A methionine on one strand of the target, Protein yippee-like, sits at the center of this binding site. Its backbone pairs with a strand of a 68-residue minibinder, while one of the binder's helices rests against it.

Target sequence: MGRLFLVTLEGKIYSCKHCKTHLALCDDIVSKSFHCRHGKAYLFSKVANVTVGVKEDRMMMTGLHTVADIFCVKCGSIVGWTYETAHEKNQKYKEGKSVLERFKLSGPDGSSYWVSHEAQIIRSEQEEV

Starting binder sequence: NGPSIKAEELVVRFSKLKEAKKFSKDFKRLMRDLEEGKVTDEQFLRKLRELIKRSGGKKYYFSFDFEQ

Co-folded model of the target and the binder:
Amino acid sequence: MGRLFLVTLEGKIYSCKHCKTHLALCDDIVSKSFHCRHGKAYLFSKVANVTVGVKEDRMMMTGLHTVADIFCVKCGSIVGWTYETAHEKNQKYKEGKSVLERFKLSGPDGSSYWVSHEAQIIRSEQEEV
Amino acid sequence: NGPSIKAEELVVRFSKLKEAKKFSKDFKRLMRDLEEGKVTDEQFLRKLRELIKRSGGKKYYFSFDFEQ
């Protein structure tokens, strides 16, 4: 059995919702304007205490990206993804940065995030795994 | 990626970069057809589903808000 090495972050932090492992500093947020299937997501310049999954190509509205899912190192919960390559020139700022899904996090004061809905006309579709 | 996130979202996943690149080109053409009025909203959605299926895209989701 290998040992588990956890980094302790100082300041206002986002933590894994399940096991409270420190994942990122509020000061490292690059953008709060990301979205995922389950609501808000935040782009961070760096994250801690995650493992990186296999790379895959994802076509997004902003273009083709090579990304990998990231998982809490302690509990294994998927918490977001990291950008390896952004294939569109205007998206290169994402490279080396990671997205954490707000739904997967406890906030700096222990707060949780719930998905909220507003009435609007939306056409959507998804494929289950 | 803006501060006011549009209801327009798309994620299509590929295991092969060649397939992803071809999808990217075909999707850009379909978006142009929509913008130029060559297809209706319903035709766009139908063609998008067909394109995803034909391309080998997996674990996809999309959401488009067509203003009324």

Every structure and outcome here is a computed prediction, and none has been confirmed by experiment.

The binder has two strands and two helices. Its first strand runs along target residues Glu56 to Met61, and its first helix covers the target's Met59 and Met61. Its second strand pairs with the target's acidic C-terminal stretch, which the second helix also reaches. Each candidate is made from the running best and compared with it, beginning with the starting design.

## Candidate 1: F23G

Binder Phe23, in the first helix, rests against target Met59, and F23G removes its side chain. The candidate is expected to be a weaker binder. It has no reliable placement on the target, plausibly because glycine both gives up a hydrophobic contact and loosens the helix.

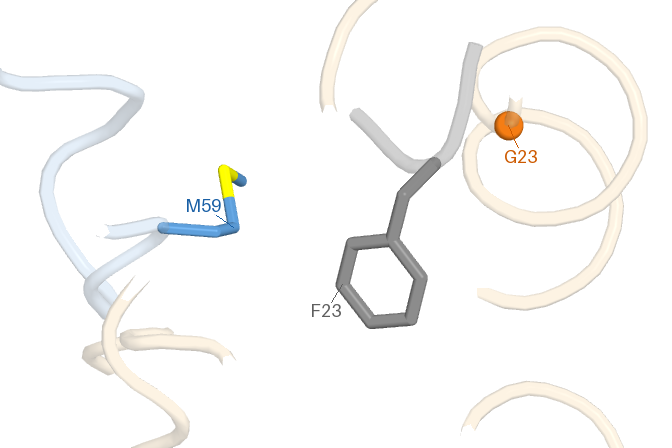
F23G near target Met59, with the variant overlaid on the earlier design's pose, the old side chain in gray, the new residue in orange and the target in blue. The close-ups each come from a single predicted structure, whose polar contacts are dashed; some don't hold up in repeat predictions, and the text doesn't count them.

## Candidate 2: F23Y

F23Y keeps the ring that meets target Met59 and adds a hydroxyl. This comes out behind in the prediction, and the arrangement of the complex is uncertain. The surroundings may be too tight or too nonpolar for a group that needs a hydrogen-bond partner.

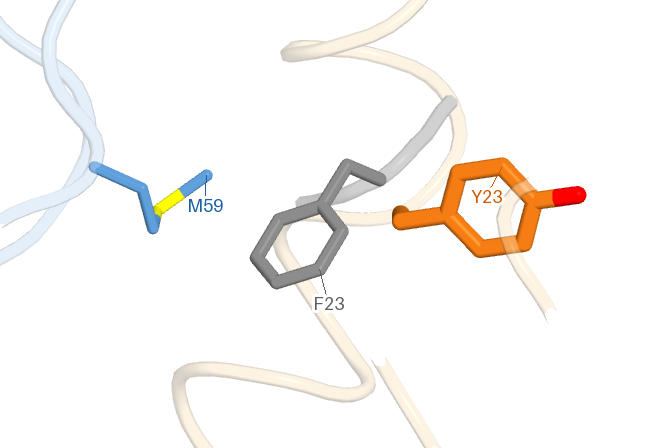
Close-up of F23Y beside target Met59.

## Candidate 3: E42K+Y60Q

Binder Glu42 forms a salt bridge with target Arg123. Binder Tyr60 lies against target Glu125 and Glu127, hydrogen bonding to the first and pairing backbones with the second. E42K+Y60Q is computed to be unfavorable, with no dependable binding geometry. Charge repulsion or the lost aromatic surface could be responsible, and the two cannot be separated here.

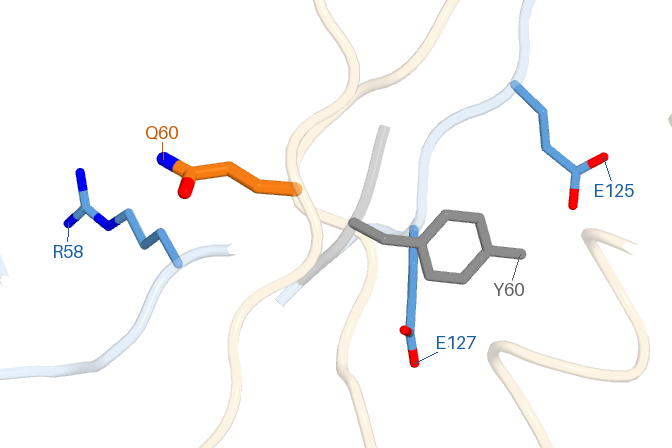
Y60Q overlaid on the earlier pose, with target Arg58, Glu125 and Glu127.

## Candidate 4: F27W

Binder Phe27 spans target Met59 and Met61 from the first helix, and F27W enlarges its ring. The prediction is essentially unchanged, so the starting design stays. Tryptophan touches the same methionines, whose flexible side chains can presumably adapt to either ring.

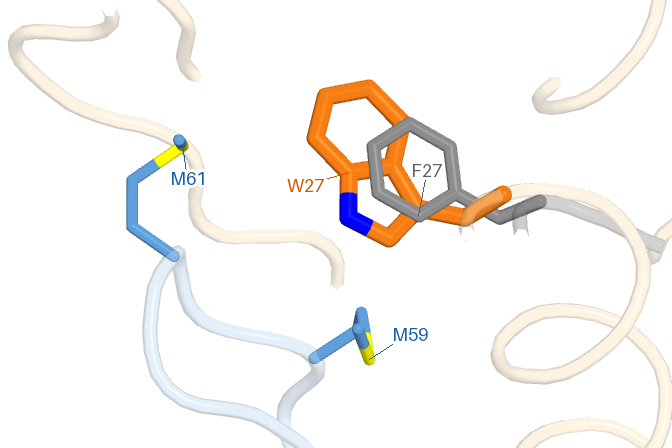
F27W with target Met59 and Met61.

## Candidate 5: G57A

G57A adds a methyl group to a binder loop residue that has no lasting contact with the target. The candidate comes out ahead in the prediction and becomes the running best. The alanine makes no steady contact either, but neighboring binder Lys58 gains a salt bridge with target Glu56. Alanine allows fewer backbone conformations than glycine, which may help the loop position that lysine.

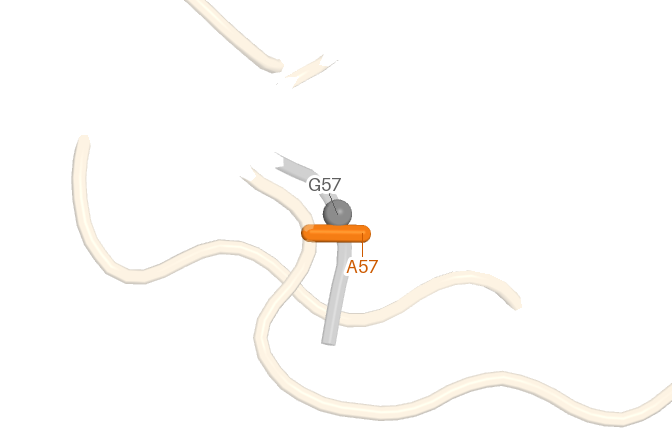
G57A, with no target residue near enough to be drawn.

## Candidate 6: D65L

Binder Asp65, in the second strand, touches target Gln120. D65L swaps its charge for a hydrophobic branch, and the result is expected to be a much weaker binder. The complex is too uncertain to offer contacts, but one inference is that this position prefers a polar or acidic side chain.

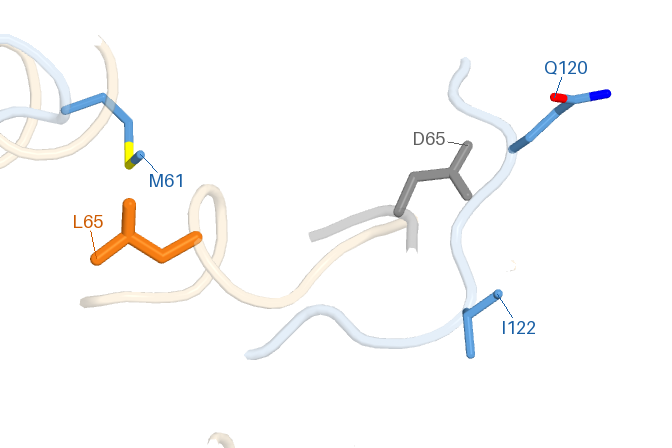
D65L overlaid on the earlier pose, with target Met61, Gln120 and Ile122.

## Candidate 7: F23Y

F23Y now appears in a binder carrying Ala57, where Phe23 still contacts target Met59. It is computed to be strongly unfavorable, again without a reliable placement. The same direction in both backgrounds supports the idea that the hydroxyl does not suit this nonpolar spot.

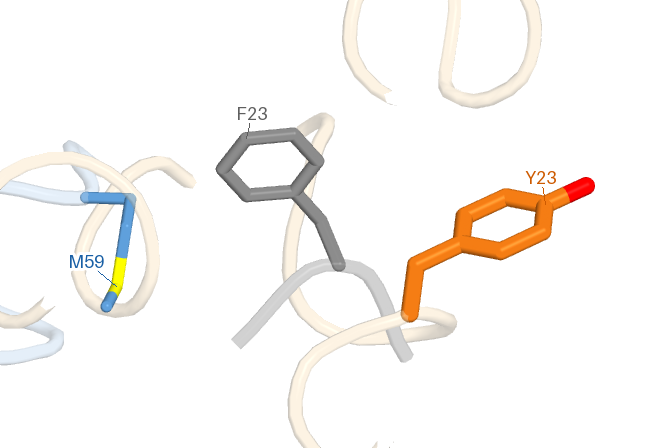
F23Y overlaid on the earlier pose, next to target Met59.

## Candidate 8: R49Y+Y60K

Binder Arg49 reaches from the second helix to form a salt bridge with target Glu125, and binder Tyr60 lies along target Glu125 and Glu127. R49Y+Y60K exchanges the places of a positive charge and a ring. It comes out far behind in the prediction, with no clear docking. The acidic stretch may need each chemistry in its original place, though either substitution could account for the loss.

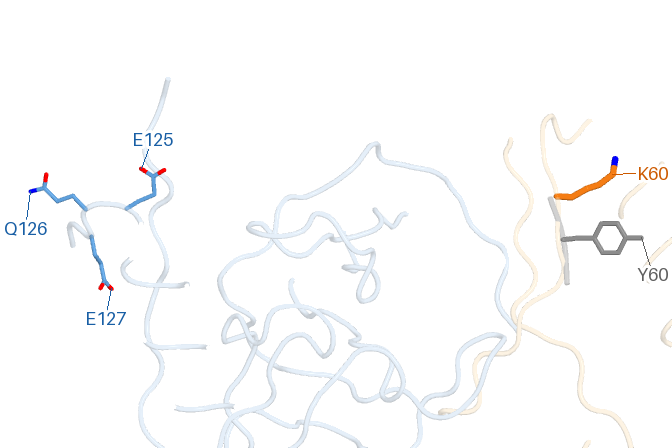
Y60K with target Glu125, Gln126 and Glu127.

## Candidate 9: E9Y

Binder Glu9, in the first strand, only grazes target His35, Cys36, Arg37 and Met61. With E9Y, the design is expected to be a much stronger binder, and the substitution is carried forward. Tyr9 settles against the target loop from His35 to Arg37 and hydrogen bonds to the backbone of Arg37, while binder Leu10 gains contact with target Met59 and Met60. The ring probably supplies a broad surface that glutamate lacks, with the hydrogen bond holding it in place.

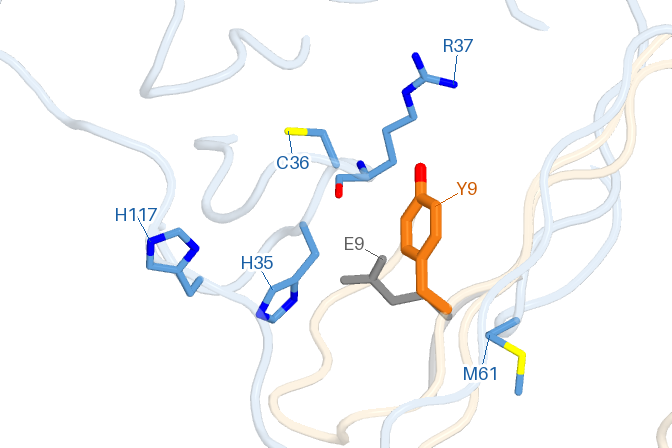
E9Y among target His35, Cys36, Arg37, Met61 and His117.

## Candidate 10: N1L

Asn1, at the binder's N-terminus, brushes target Met61 and Thr62. N1L leaves the prediction about level and is not kept. The leucine finds no steady partner, perhaps because a chain end is too mobile to hold it against the target.

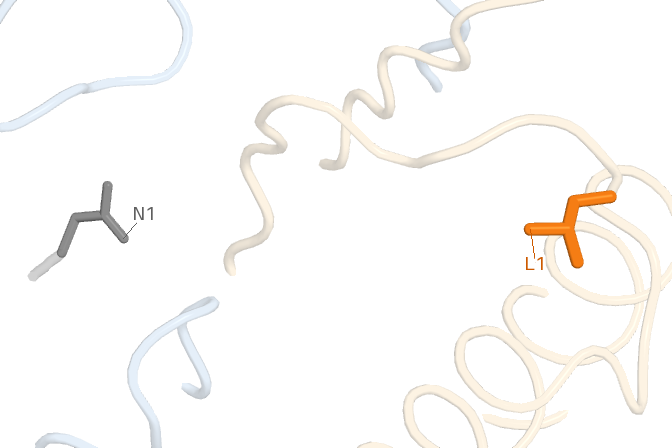
N1L, with the old binder overlaid on the new pose and no target residue in drawing range.

## Candidate 11: F27P

F27P puts proline in place of the binder ring that covers target Met59 and Met61. The substitution is computed to be highly unfavorable, and the binder's position becomes uncertain. Proline cannot donate a backbone hydrogen bond, so it likely distorts the first helix as well as removing the aromatic contact.

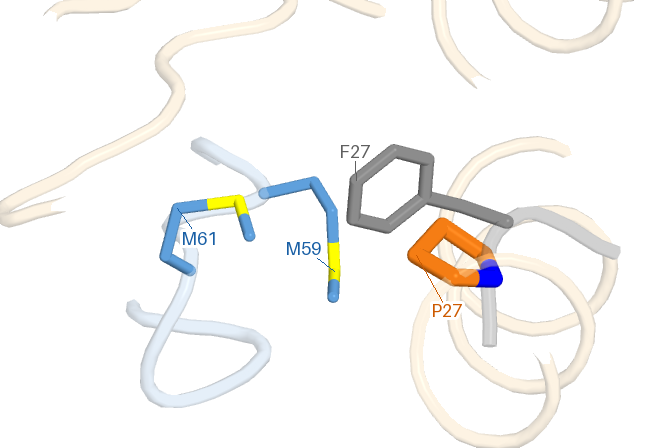
F27P beside target Met59 and Met61.

## Candidate 12: F27M

F27M replaces the same ring over target Met59 and Met61 with a flexible, hydrophobic side chain. This candidate comes out well behind in the prediction, by a large margin. Binder Met27 reaches only target Met59, and binder Tyr9 loses its hydrogen bond to target Arg37. Since tryptophan is tolerated, the position seems to need aromatic breadth beyond hydrophobicity alone.

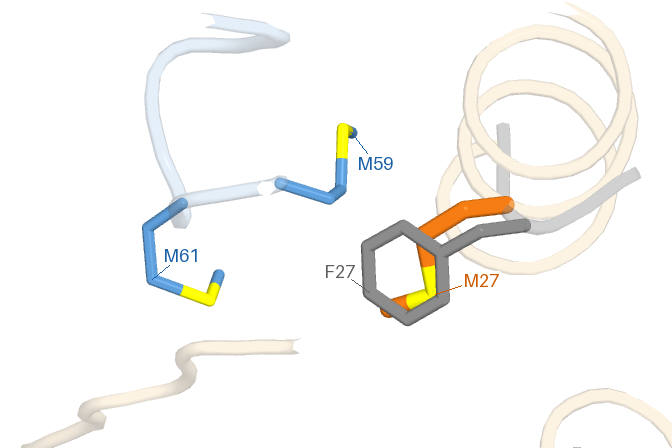
Close-up of F27M with target Met59 and Met61.

## Candidate 13: R13E

Binder Arg13 lies against target Glu56 and Arg58, forming a salt bridge with the former while sitting near the latter's like charge. The reversal R13E is expected to give a weaker binder. Glu13 now bridges to target Arg58 but sits near the negative charge of Glu56, and binder Ala7 picks up target Ile122. The charge pairs are simply exchanged, so the lost packing against Glu56 may be what matters.

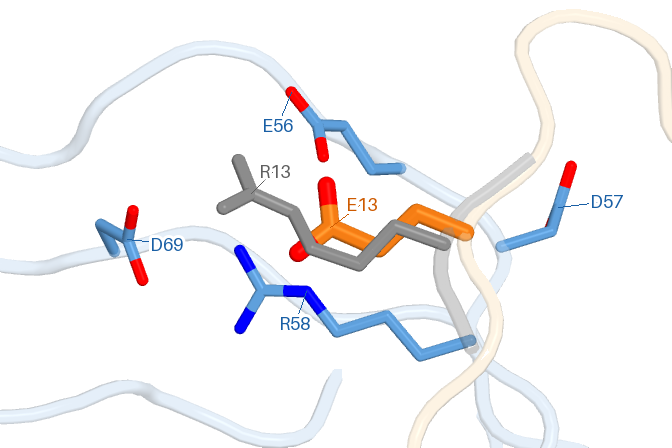
R13E with target Glu56, Asp57, Arg58 and Asp69.

## Candidate 14: V12L

Binder Val12 pairs its backbone with that of target Met59, and V12L lengthens its side chain. The change is computed to be very unfavorable. The backbone hydrogen bond survives and binder Arg13 gains a salt bridge with target Asp69, so the contacts do not explain the result. Beta-branched valine may simply suit the strand or the binder's own packing better.

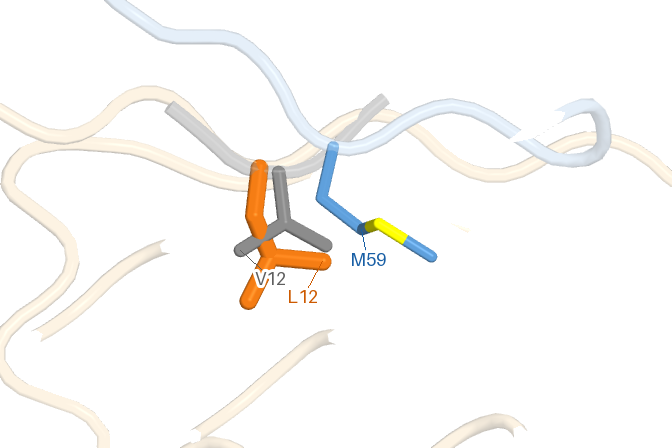
V12L next to target Met59.

## Candidate 15: N1S+P3I

N1S+P3I alters the binder's N-terminal loop, where Asn1 lightly touches target Met61 and Thr62 and Pro3 has no steady target partner. The pair comes out behind in the prediction. Neither new residue holds a contact with the target, which leaves the cause unclear.

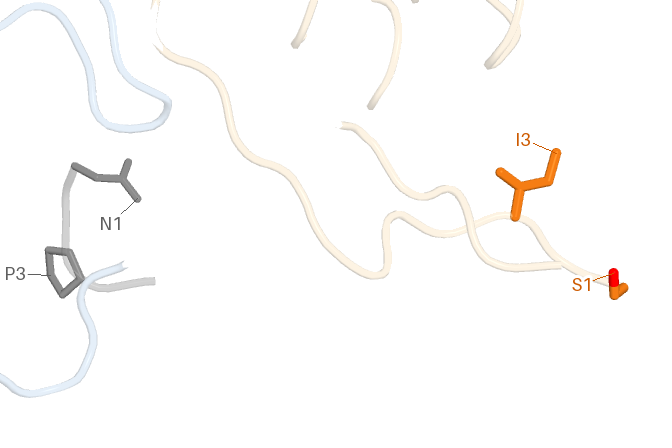
N1S+P3I, with the old binder overlaid on the new pose and no target residue close enough to show.

## Candidate 16: Y9L+K58A

Binder Tyr9 engages the target loop from His35 to Arg37. Binder Lys58 forms a salt bridge with target Glu56 and pairs backbones with target Val129. Y9L+K58A is expected to make a far weaker binder. The binder shifts, its Leu9 keeps only target His35, its Ala58 has no lasting contact, and its Leu10 leaves target Met59. Both substitutions remove plausible anchors, so neither can take the blame alone.

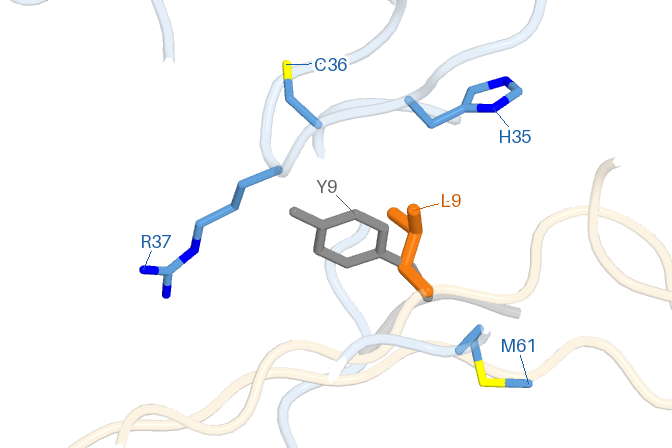
Y9L with target His35, Cys36, Arg37 and Met61.

## Candidate 17: L10F

Binder Leu10 nestles against target Met59, Met60 and Met61, and L10F offers them a ring. The candidate comes out far behind in the prediction. Phe10 touches the same residues and binder Ala7 gains target Met61, but binder Glu8 and Phe64 lose it, and Tyr9 loses its hydrogen bond to target Arg37. The extra bulk probably pushes nearby contacts out of place.

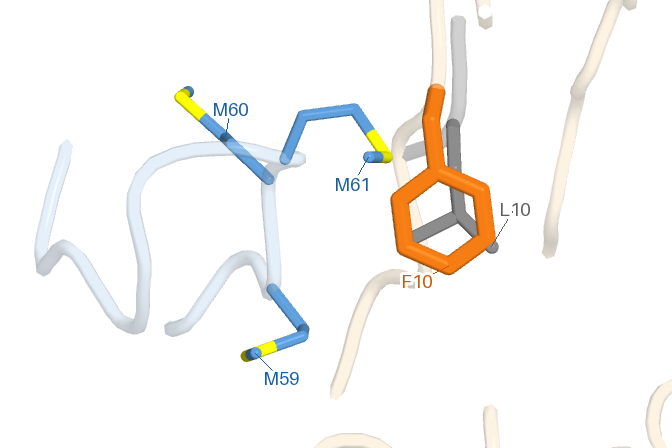
L10F against target Met59, Met60 and Met61.

## Candidate 18: Y61F+D65E

In the binder's second strand, Tyr61 contacts target Arg37, Ser124 and Gln126, and Asp65 now touches target Ile122. Y61F+D65E removes a hydroxyl and lengthens an acidic side chain. The pair is computed to be favorable and enters the running best. Phe61 keeps the same partners, suggesting that the hydroxyl is dispensable, while Glu65 only skims target Ile121 but retains the charge that D65L removes. The contacts do not reveal which substitution brings the gain.

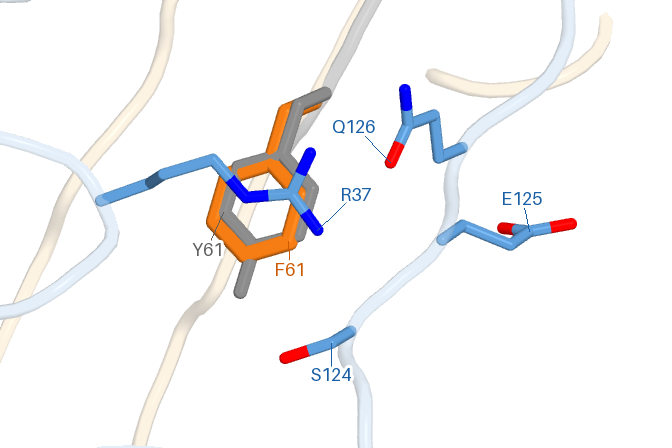
Y61F with target Arg37, Ser124, Glu125 and Gln126.

## Candidate 19: V11D

Binder Val11 leans on target Arg58, and V11D offers that arginine an opposite charge. The prediction shows no real change, so valine stays. Asp11 makes only glancing contact with target Arg58 and Met59 and forms no salt bridge. A loose electrostatic attraction may offset the lost packing.

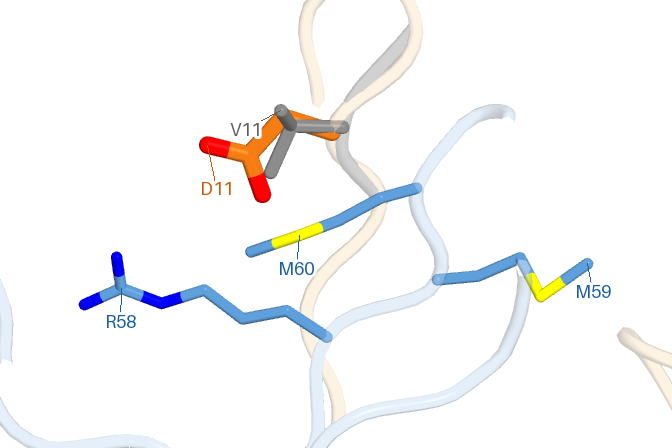
V11D near target Arg58, Met59 and Met60.

## The overall best and what the target favors

The best design of the series is candidate 18, which carries E9Y+G57A+Y61F+D65E. It is expected to be a much stronger binder than the starting design, and its interface is predicted with confidence.

Final binder sequence: NGPSIKAEYLVVRFSKLKEAKKFSKDFKRLMRDLEEGKVTDEQFLRKLRELIKRSGAKKYFFSFEFEQ

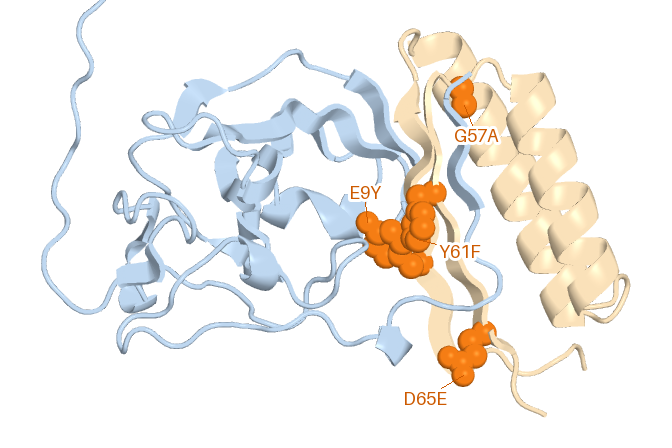
The whole final complex, with the target in pale blue, the binder in pale orange and the side chains that differ from the start as orange spheres.

The predictions favor a closely fitted hydrophobic surface around target Met59 and Met61, alongside backbone pairing through binder Val12 and Phe14. On the binder, that means leucine at position 10, valine at 12, phenylalanine at 23, and phenylalanine or tryptophan at 27. Tyrosine at 9 extends the interface to the target loop around Cys36 and Arg37 and gives the largest predicted gain.

Around this core, the favored design matches acidic target residues with positive charges: binder Arg13 and Lys58 meet target Glu56, and binder Arg49 meets target Glu125. Aromatic residues at binder positions 60 to 62 line the target's C-terminal strand, although the evidence for positions 49, 58, 60 and 61 comes only from paired substitutions, and position 62 is untested. Alanine is preferred to glycine at binder position 57, and Phe61 and Glu65 are favored together.

The predictions argue against extra bulk at binder positions 10 and 12, glycine or tyrosine at 23, proline or methionine at 27, charge reversal at 13 and leucine at 65. They offer no reward for the hydrophobic residues tried at the binder's N-terminus.